# Designing a minibinder against a glutaredoxin family protein

The target is a glutaredoxin family protein from an Actinomycetota bacterium, possibly one domain of a longer chain. Glutaredoxins are small redox proteins that act on disulfide bonds.

Target sequence: MGTTPPVTVYSLTTCGWSRKAKDYFRQRGIEAFVIEYDTAGPALQQKMSAEMRKEGADGFPFVRIGGRVVKGYDPAAYDRLLRGA

The site combines several surfaces. Strand residues V7, T8, Y10, F33 and I35 offer a largely hydrophobic face, with R64 and I65 on another strand. A helix contributes A43, L44, K47 and E51. Loops around T3 to P6, T39 to G41 and G66 to G67 form the rim.

The binder is a 94-residue helical minibinder.

Starting binder sequence: TVAKQKKKLRKMEKIIKIIRSNGKSKKDLLRKMEKYWEKMVRVLESSSDDDDDDDDSSSYSSSKTFNDYYAEFYLMIQDFYDENPEEIAAILAQ

Predicted starting complex, target first:
């Protein structure tokens, strides 16, 4: 049982890059909490959009690792943040 | 699907119990989490047995909320973890 940082993935169900990000964490045995933006209700979408806008993000996937944000599918950045946590 | 939703509900209850038993949890967070848990129970009970006839209400806006509440519950824990990493880690390790 590891003490990995919490991982959240904002995803679109129709986005191939979002699926690649989800696969990345699954393949490493990391329990990512995935929120599918396109099926979320309006209040949740507003919260997600507000956070993404604040970080300058304009698309999916939007990944948060231990409070640090990675915009898009970037496994090298994921590796770096998981190592540094 | 109802079985999976009940499993998520029990997990939320376990997390609430852990936070409550710690005795040092923020009361505001605990109250908010309990409110979400209660709302999810009501949504689940309503969706499983609701064939009320007077309902042109098409209350699909209310039925969409179980997964939304669960996601928001998780985000509340994540925000709390960011502010109190050692306390949350200790709670989750229990």
């Amino acid at each position: 049982m590891g003490t990995t940082p919490p991982v959240t993935v904002y995803s679109l169900t129709t986005c191939g890059w979002s699926r690649k990000a989800k696969d990345y964490f699954r393949q490493r045995g990391i329990e990512a909490f995935v929120i599918e933006y396109d099926t979320a209700g309006p209040a949740l979408q507003q919260k997600m959009s507000a956070e993404m806008r604040k970080e300058g993000a304009d698309g999916f996937p939007f990944v948060r690792i231990g409070g640090r944000v990675v915009k898009g599918y970037d496994p090298a950045a994921y590796d770096r943040l998981l190592r540094g946590a | 699907t109802v079985a999976k939703q009940k499993k998520k509900l029990r997990k939320m209850e376990k997390i609430i119990k852990i936070i409550r038993s710690n005795g040092k949890s923020k009361k505001d967070l605990l109250r908010k989490m309990e409110k979400y848990w209660e709302k999810m129970v009501r949504v689940l009970e309503s969706s499983s047995d609701d064939d009320d006839d007077d309902d042109d209400s098409s209350s699909y806006s209310s039925s969409k909320t179980f997964n939304d509440y669960y996601a928001e519950f998780y985000l509340m824990i994540q925000d709390f973890y960011d502010e109190n990493p050692e306390e949350i880690a200790a709670i989750l390790a229990q």

Its third helix makes the starting contacts. Y70, A71, Y74 and L75 cover F33 and I35, and A71 also reaches L44. E72 pairs with K47, D82 with R64, Q78 hydrogen-bonds to T8, D68 to the backbone of G41, and Y81 rests on P6.

Structures and outcomes alike are computed: a prediction model judges how each sequence change affects the interface, and nothing here is measured. Each trial is compared with the baseline, the best design so far.

## Trial 1: Y to V at position 74, with D to Q at position 82

The thing to know about this pair is that it leaves the predicted interaction with the target about where it was, so the baseline stands. Both positions are on helix 3. Y74 packs against the target's F33; V74 covers F33 and I35. D82 loses its salt bridge with R64, as expected for an uncharged glutamine, which only grazes that arginine. The binder also shifts, with Y70 leaving F33 while K11 and I77 reach it. These gains and losses may offset one another, but the two substitutions cannot be separated.

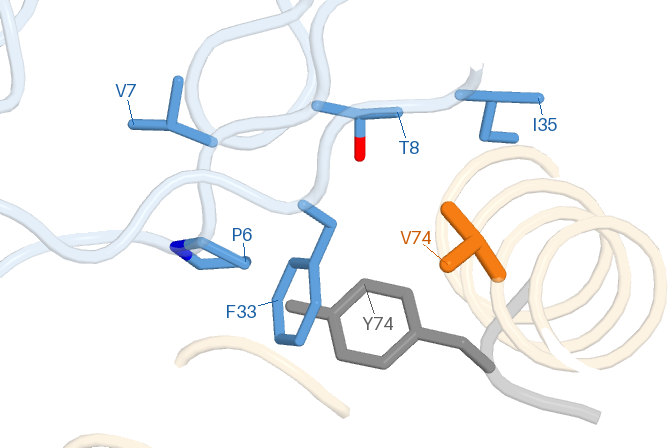
Y to V at position 74, with the old side chain gray, the new one orange and target residues P6, V7, T8, F33 and I35 blue. Only one of the repeated predictions is pictured each time, with dashes for its possible hydrogen bonds; some don't hold up in repeat predictions, and the text doesn't count them.

## Trial 2: Y to L at position 70

Once the Y70L variant is considered, binding is expected to decrease relative to the baseline, which is kept. On helix 3, Y70 lays its aromatic ring against the target's F33. Leucine is still hydrophobic but has no ring, and that may be the cost. The variant's predicted placement is too uncertain to say what L70 touches.

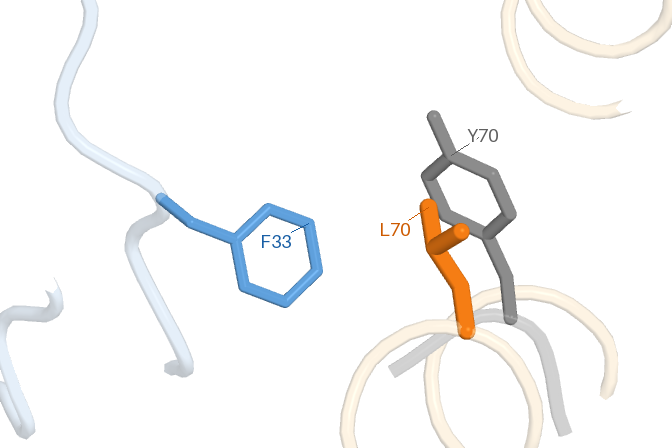
Y to L at position 70, shown with target residue F33.

## Trial 3: D to Y at position 79

D to Y at position 79 likely disfavors complex formation, according to the prediction, and is not carried forward. D79 is on helix 3 and has no steady target contact in the baseline, so no obvious interaction is being removed. Tyrosine is much larger and uncharged, and may simply fit poorly there. The model does not settle on a binding arrangement that would test this.

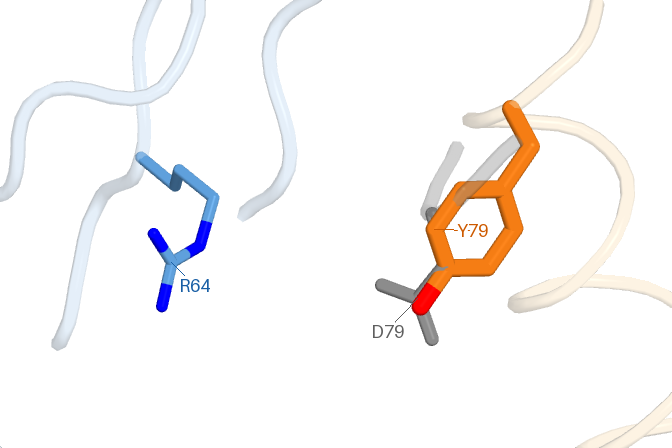
D to Y at position 79, shown with target residue R64.

## Trial 4: A to M at position 71

The thing to know about A to M at position 71 is that it weakens the predicted interaction with the target; the baseline remains. A71 is a small helix 3 residue set among the target's F33, I35 and L44. Methionine is also hydrophobic but much longer, so crowding is a plausible reason. The docked position is unreliable, leaving the new contacts unknown.

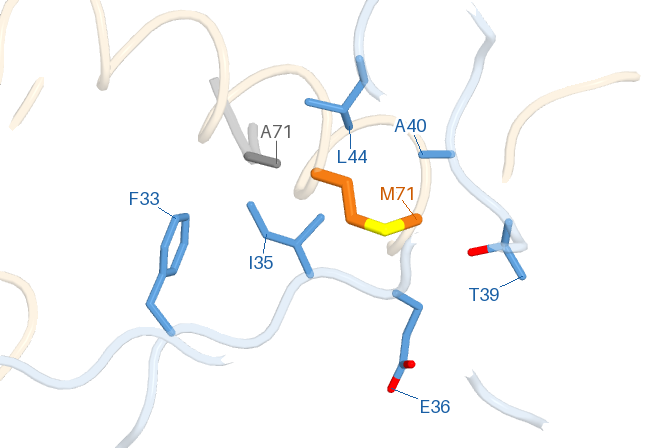
A to M at position 71, shown with target residues F33, I35, E36, T39, A40 and L44.

## Trial 5: Q to H at position 78, with A to N at position 89

Once this double variant is considered, binding is expected to increase relative to the baseline, and it becomes the new baseline. On helix 3, Q78 hydrogen-bonds to the target's T8. H78 keeps a bond to T8, adds one to the backbone of G66, and packs on P6, T8 and R64. On helix 4, N89 gains contact with T3, where A89 had none. Histidine's flat, polar ring could suit this mixed surface, though the pair shares the credit. D68 loses its bond to G41, and K32 now sits near K47, a like charge.

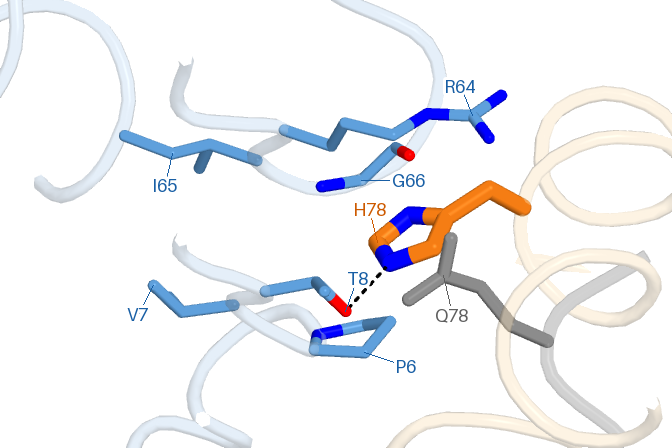
Q to H at position 78, shown with target residues P6, V7, T8, R64, I65 and G66.

## Trial 6: K to E at position 32

K to E at position 32 likely favors complex formation, by the model's estimate, and is carried forward. K32, on helix 2, places a positive charge near the target's K47, also positive. E32 reverses the charge and forms a salt bridge with K47. Replacing repulsion with attraction is the likely reason for the gain.

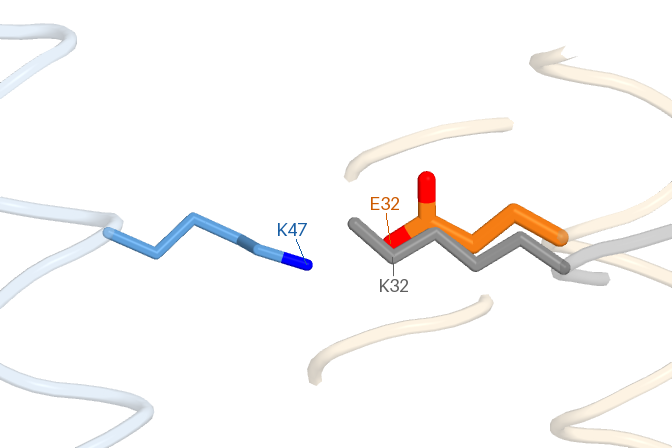
K to E at position 32, shown with target residue K47.

## Trial 7: A to G at position 71

The thing to know about A to G at position 71 is that it greatly weakens the predicted interaction with the target, so the baseline is retained. A71 still contacts F33, I35 and L44. Glycine removes its methyl group, and with it some hydrophobic contact, which may contribute in this sequence. No dependable arrangement emerges to show what remains.

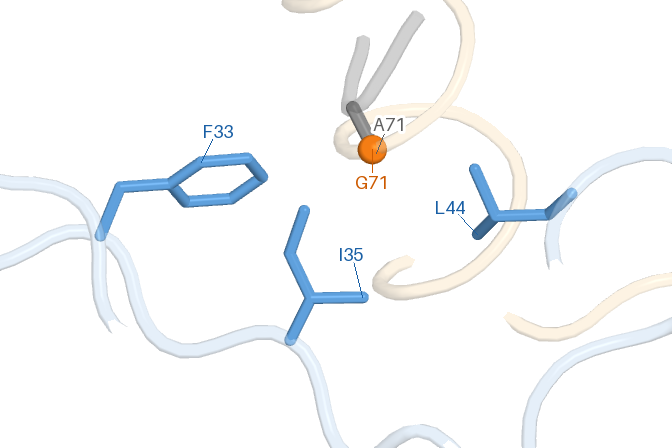
A to G at position 71, shown with target residues F33, I35 and L44.

## Trial 8: A to N at position 93

Once the A93N variant is considered, binding is expected to stay level with the baseline, which does not change. Near the end of helix 4, A93 makes only slight contact with the target's T3. N93 forms hydrogen bonds with T4, including its backbone. These bonds may add little at the edge of the interface.

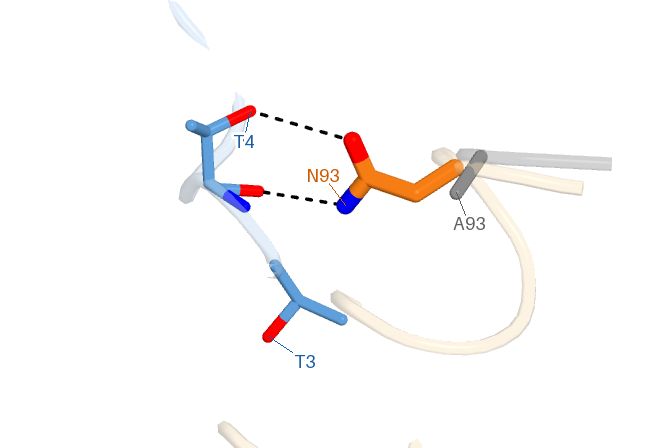
A to N at position 93, shown with target residues T3 and T4.

## Trial 9: E to H at position 72, with Y to R at position 81

This pair likely disfavors complex formation, the prediction suggests, and is set aside. Both residues are on helix 3. H72 still packs on the target's L44 and K47 but loses the salt bridge with K47. Y81 covers P5, P6, G66 and G67, whereas R81 makes only light contact with P6, R64 and G66. Losing that aromatic cover could hurt, but neither substitution is isolated. New bonds from K64 and D68 to the loop at T39 and G41 do not compensate.

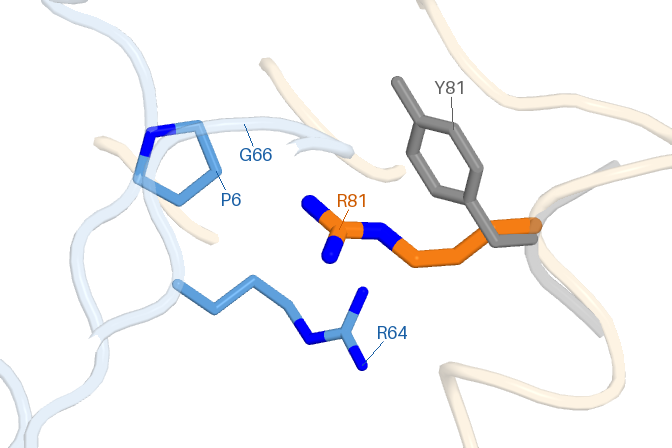
Y to R at position 81, with the old binder laid onto the new pose and target residues P6, R64 and G66 drawn.

## Trial 10: I to K at position 88

The thing to know about I to K at position 88 is that it greatly weakens the predicted interaction with the target; the baseline holds. I88, on helix 4, has no steady target contact, so lost contacts do not explain the drop. Exchanging a hydrophobic side chain for a charged one may disturb the binder itself. The variant has no trustworthy docked position.

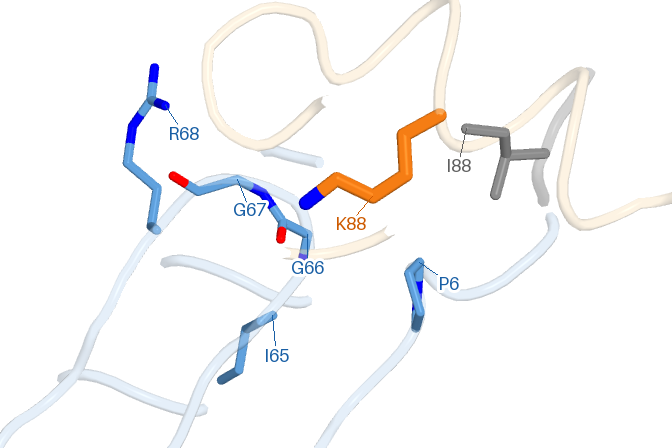
I to K at position 88, with the variant laid onto the earlier design's pose and target residues P6, I65, G66, G67 and R68 drawn.

## Trial 11: K to R at position 64

Once the K64R variant is considered, binding is expected to remain level with the baseline, which is kept. K64, at the start of helix 3, has no steady contact here, and R64 of the binder only brushes the target's T39. Both side chains are long and positively charged, which fits the small effect. A71 loses its contact with I35.

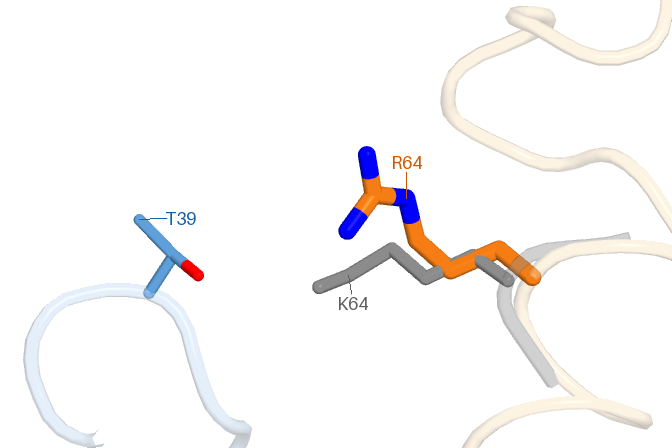
K to R at position 64, shown with target residue T39.

## Trial 12: E to L at position 72

E to L at position 72 likely favors complex formation, in the model's view, and joins the baseline. On helix 3, E72 packs on the target's L44 and K47 and pairs with K47's charge. L72 keeps the packing but gives up the salt bridge. A hydrophobic side chain probably suits L44 better, while E32 still pairs with K47.

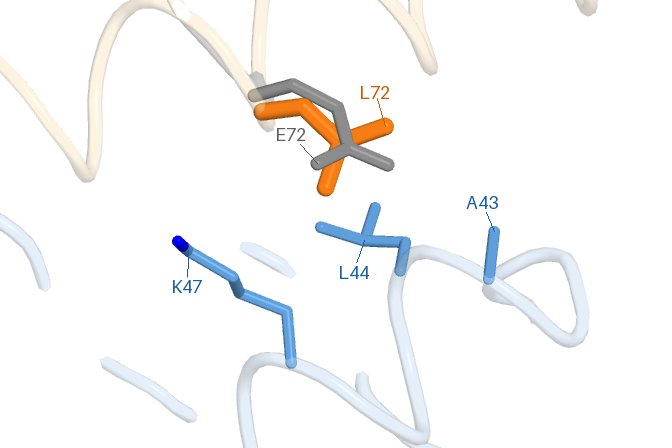
E to L at position 72, shown with target residues A43, L44 and K47.

## Trial 13: D to L at position 82, with L to F at position 92

The thing to know about this pair is that it greatly weakens the predicted interaction with the target, and the baseline is unchanged. On helix 3, L82 packs on G67, which D82 only grazes. On helix 4, F92 stays on P6, as L92 did, and I88 joins it. The one listed loss is the backbone hydrogen bond from L75 to the target's R64. That hardly accounts for so large a drop, and the pair cannot be split.

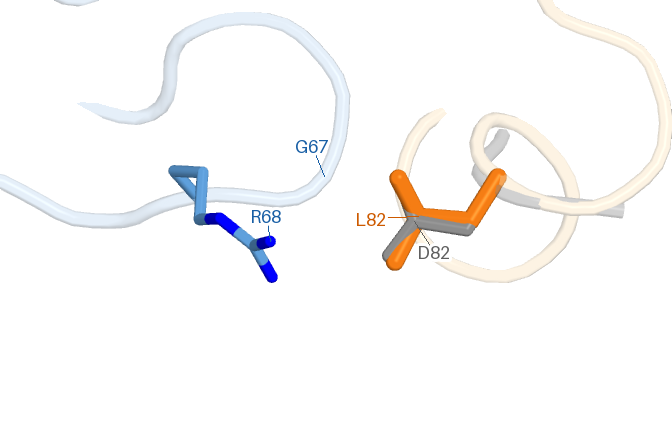
D to L at position 82, shown with target residues G67 and R68.

## Trial 14: A to G at position 71, with L to I at position 75

Once this double variant is considered, binding is expected to increase relative to the baseline, which it replaces. On helix 3, G71 makes only faint contact with F33, I35 and L44, where A71 packed. I75 preserves L75's packing on Y10 and I35 and its backbone bond to R64, while M76 gains contact with K47. The smaller residue at 71 may let the helix settle differently, but L to I is never tried alone, so the source of the gain is open.

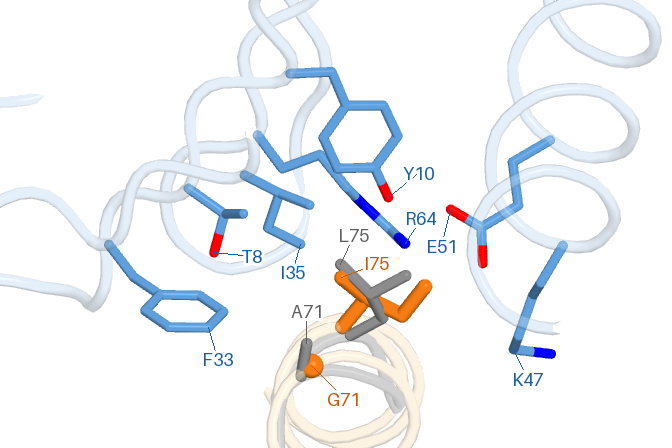
A to G at position 71 and L to I at position 75, shown with target residues T8, Y10, F33, I35, K47, E51 and R64.

## Trial 15: A to N at position 93

A to N at position 93 likely leaves complex formation unaffected, on this prediction, so the baseline stays. In this newer background, A93 on helix 4 again has slight contact with T3, and N93 hydrogen-bonds to the backbone of T4. The added polar contact seems to matter little here too.

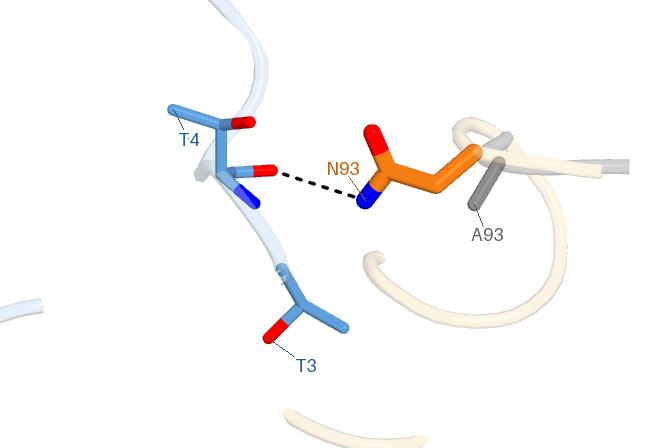
A to N at position 93, shown with target residues T3 and T4.

## Trial 16: K to R at position 64

The thing to know about K to R at position 64 is that it leaves the predicted interaction with the target essentially alone, and the baseline is kept. K64 on helix 3 now hydrogen-bonds to the backbone of the target's T39, and arginine does the same. Preserving both charge and bond plausibly explains the level result.

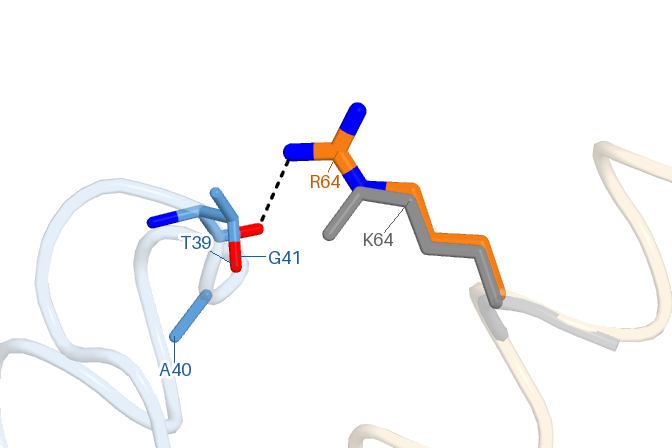
K to R at position 64, shown with target residues T39, A40 and G41.

## Trial 17: Y to A at position 74

Once the Y74A variant is considered, binding is expected to decrease sharply relative to the baseline, which remains. On helix 3, Y74 packs on the target's P6 and F33; A74 reaches only F33. Alanine is probably too small to fill the space. Other contacts go as well: E32 with K47, L72 with A43, and the backbone bond from I75 to R64.

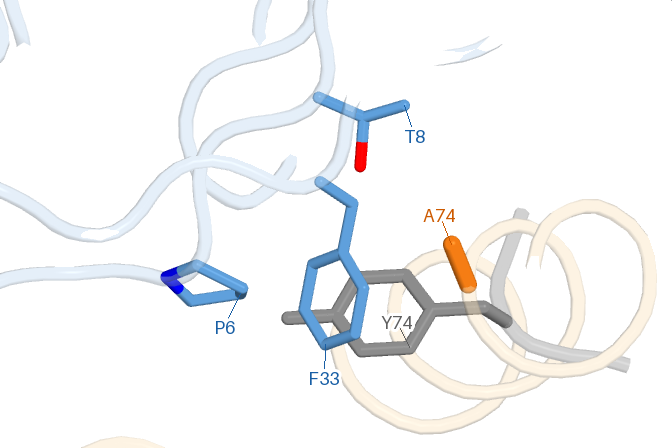
Y to A at position 74, shown with target residues P6, T8 and F33.

## Trial 18: L to E at position 72

L to E at position 72 likely disfavors complex formation, and by a wide margin in the prediction; the baseline is not replaced. L72 on helix 3 packs on A43, L44 and K47. E72 loses A43 and regains no salt bridge with K47, while K64 loses its bond to T39. A charged side chain is probably a poor match for the hydrophobic A43 and L44.

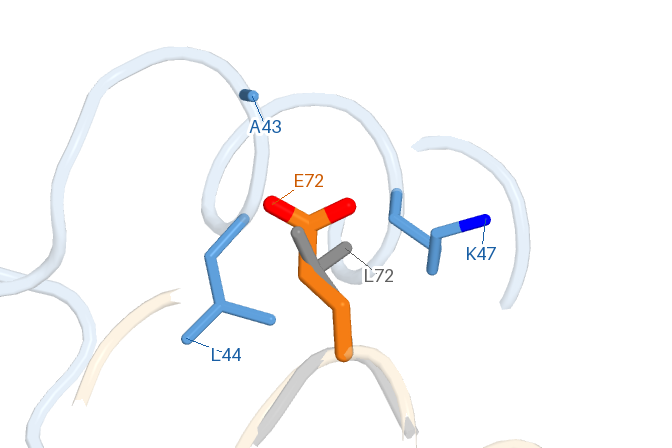
L to E at position 72, shown with target residues A43, L44 and K47.

## The final design

The best design is the baseline set in trial 14, predicted to bind far more strongly than the starting sequence. It carries E32, L72, H78 and N89, plus G71 and I75.

Final binder sequence: TVAKQKKKLRKMEKIIKIIRSNGKSKKDLLREMEKYWEKMVRVLESSSDDDDDDDDSSSYSSSKTFNDYYGLFYIMIHDFYDENPEEINAILAQ

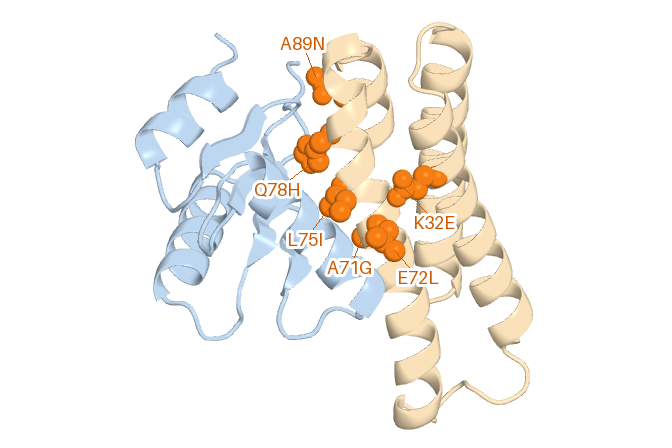
The whole final complex, with the target pale blue, the binder pale orange and the side chains that differ from the start as orange spheres.

## What this target wants from a binder

The predictions favor a third helix that lays hydrophobic side chains across the strands and the neighboring helix. Position 70 favors tyrosine over leucine against F33. Position 74 needs bulk: alanine fares badly, while valine holds level, though only alongside a change at 82. Position 72 favors leucine beside A43 and L44, and position 75 accepts isoleucine over Y10 and I35.

K47 is best met by a negative charge from position 32, leaving 72 free to be hydrophobic. Histidine at 78 appears to suit P6, T8 and the G66 backbone, although it arrived with N89. Tyrosine at 81 covers the proline and glycine loops, and its replacement by arginine failed only in company.

Position 71 depends on context: methionine is unfavorable, and glycine is harmful alone but acceptable beside I75 in a later background. The predictions also advise against tyrosine at 79 and lysine at 88, even though neither original residue had a steady target contact when tested. Positions 64 and 93 tolerate the changes tried, so they offer little leverage.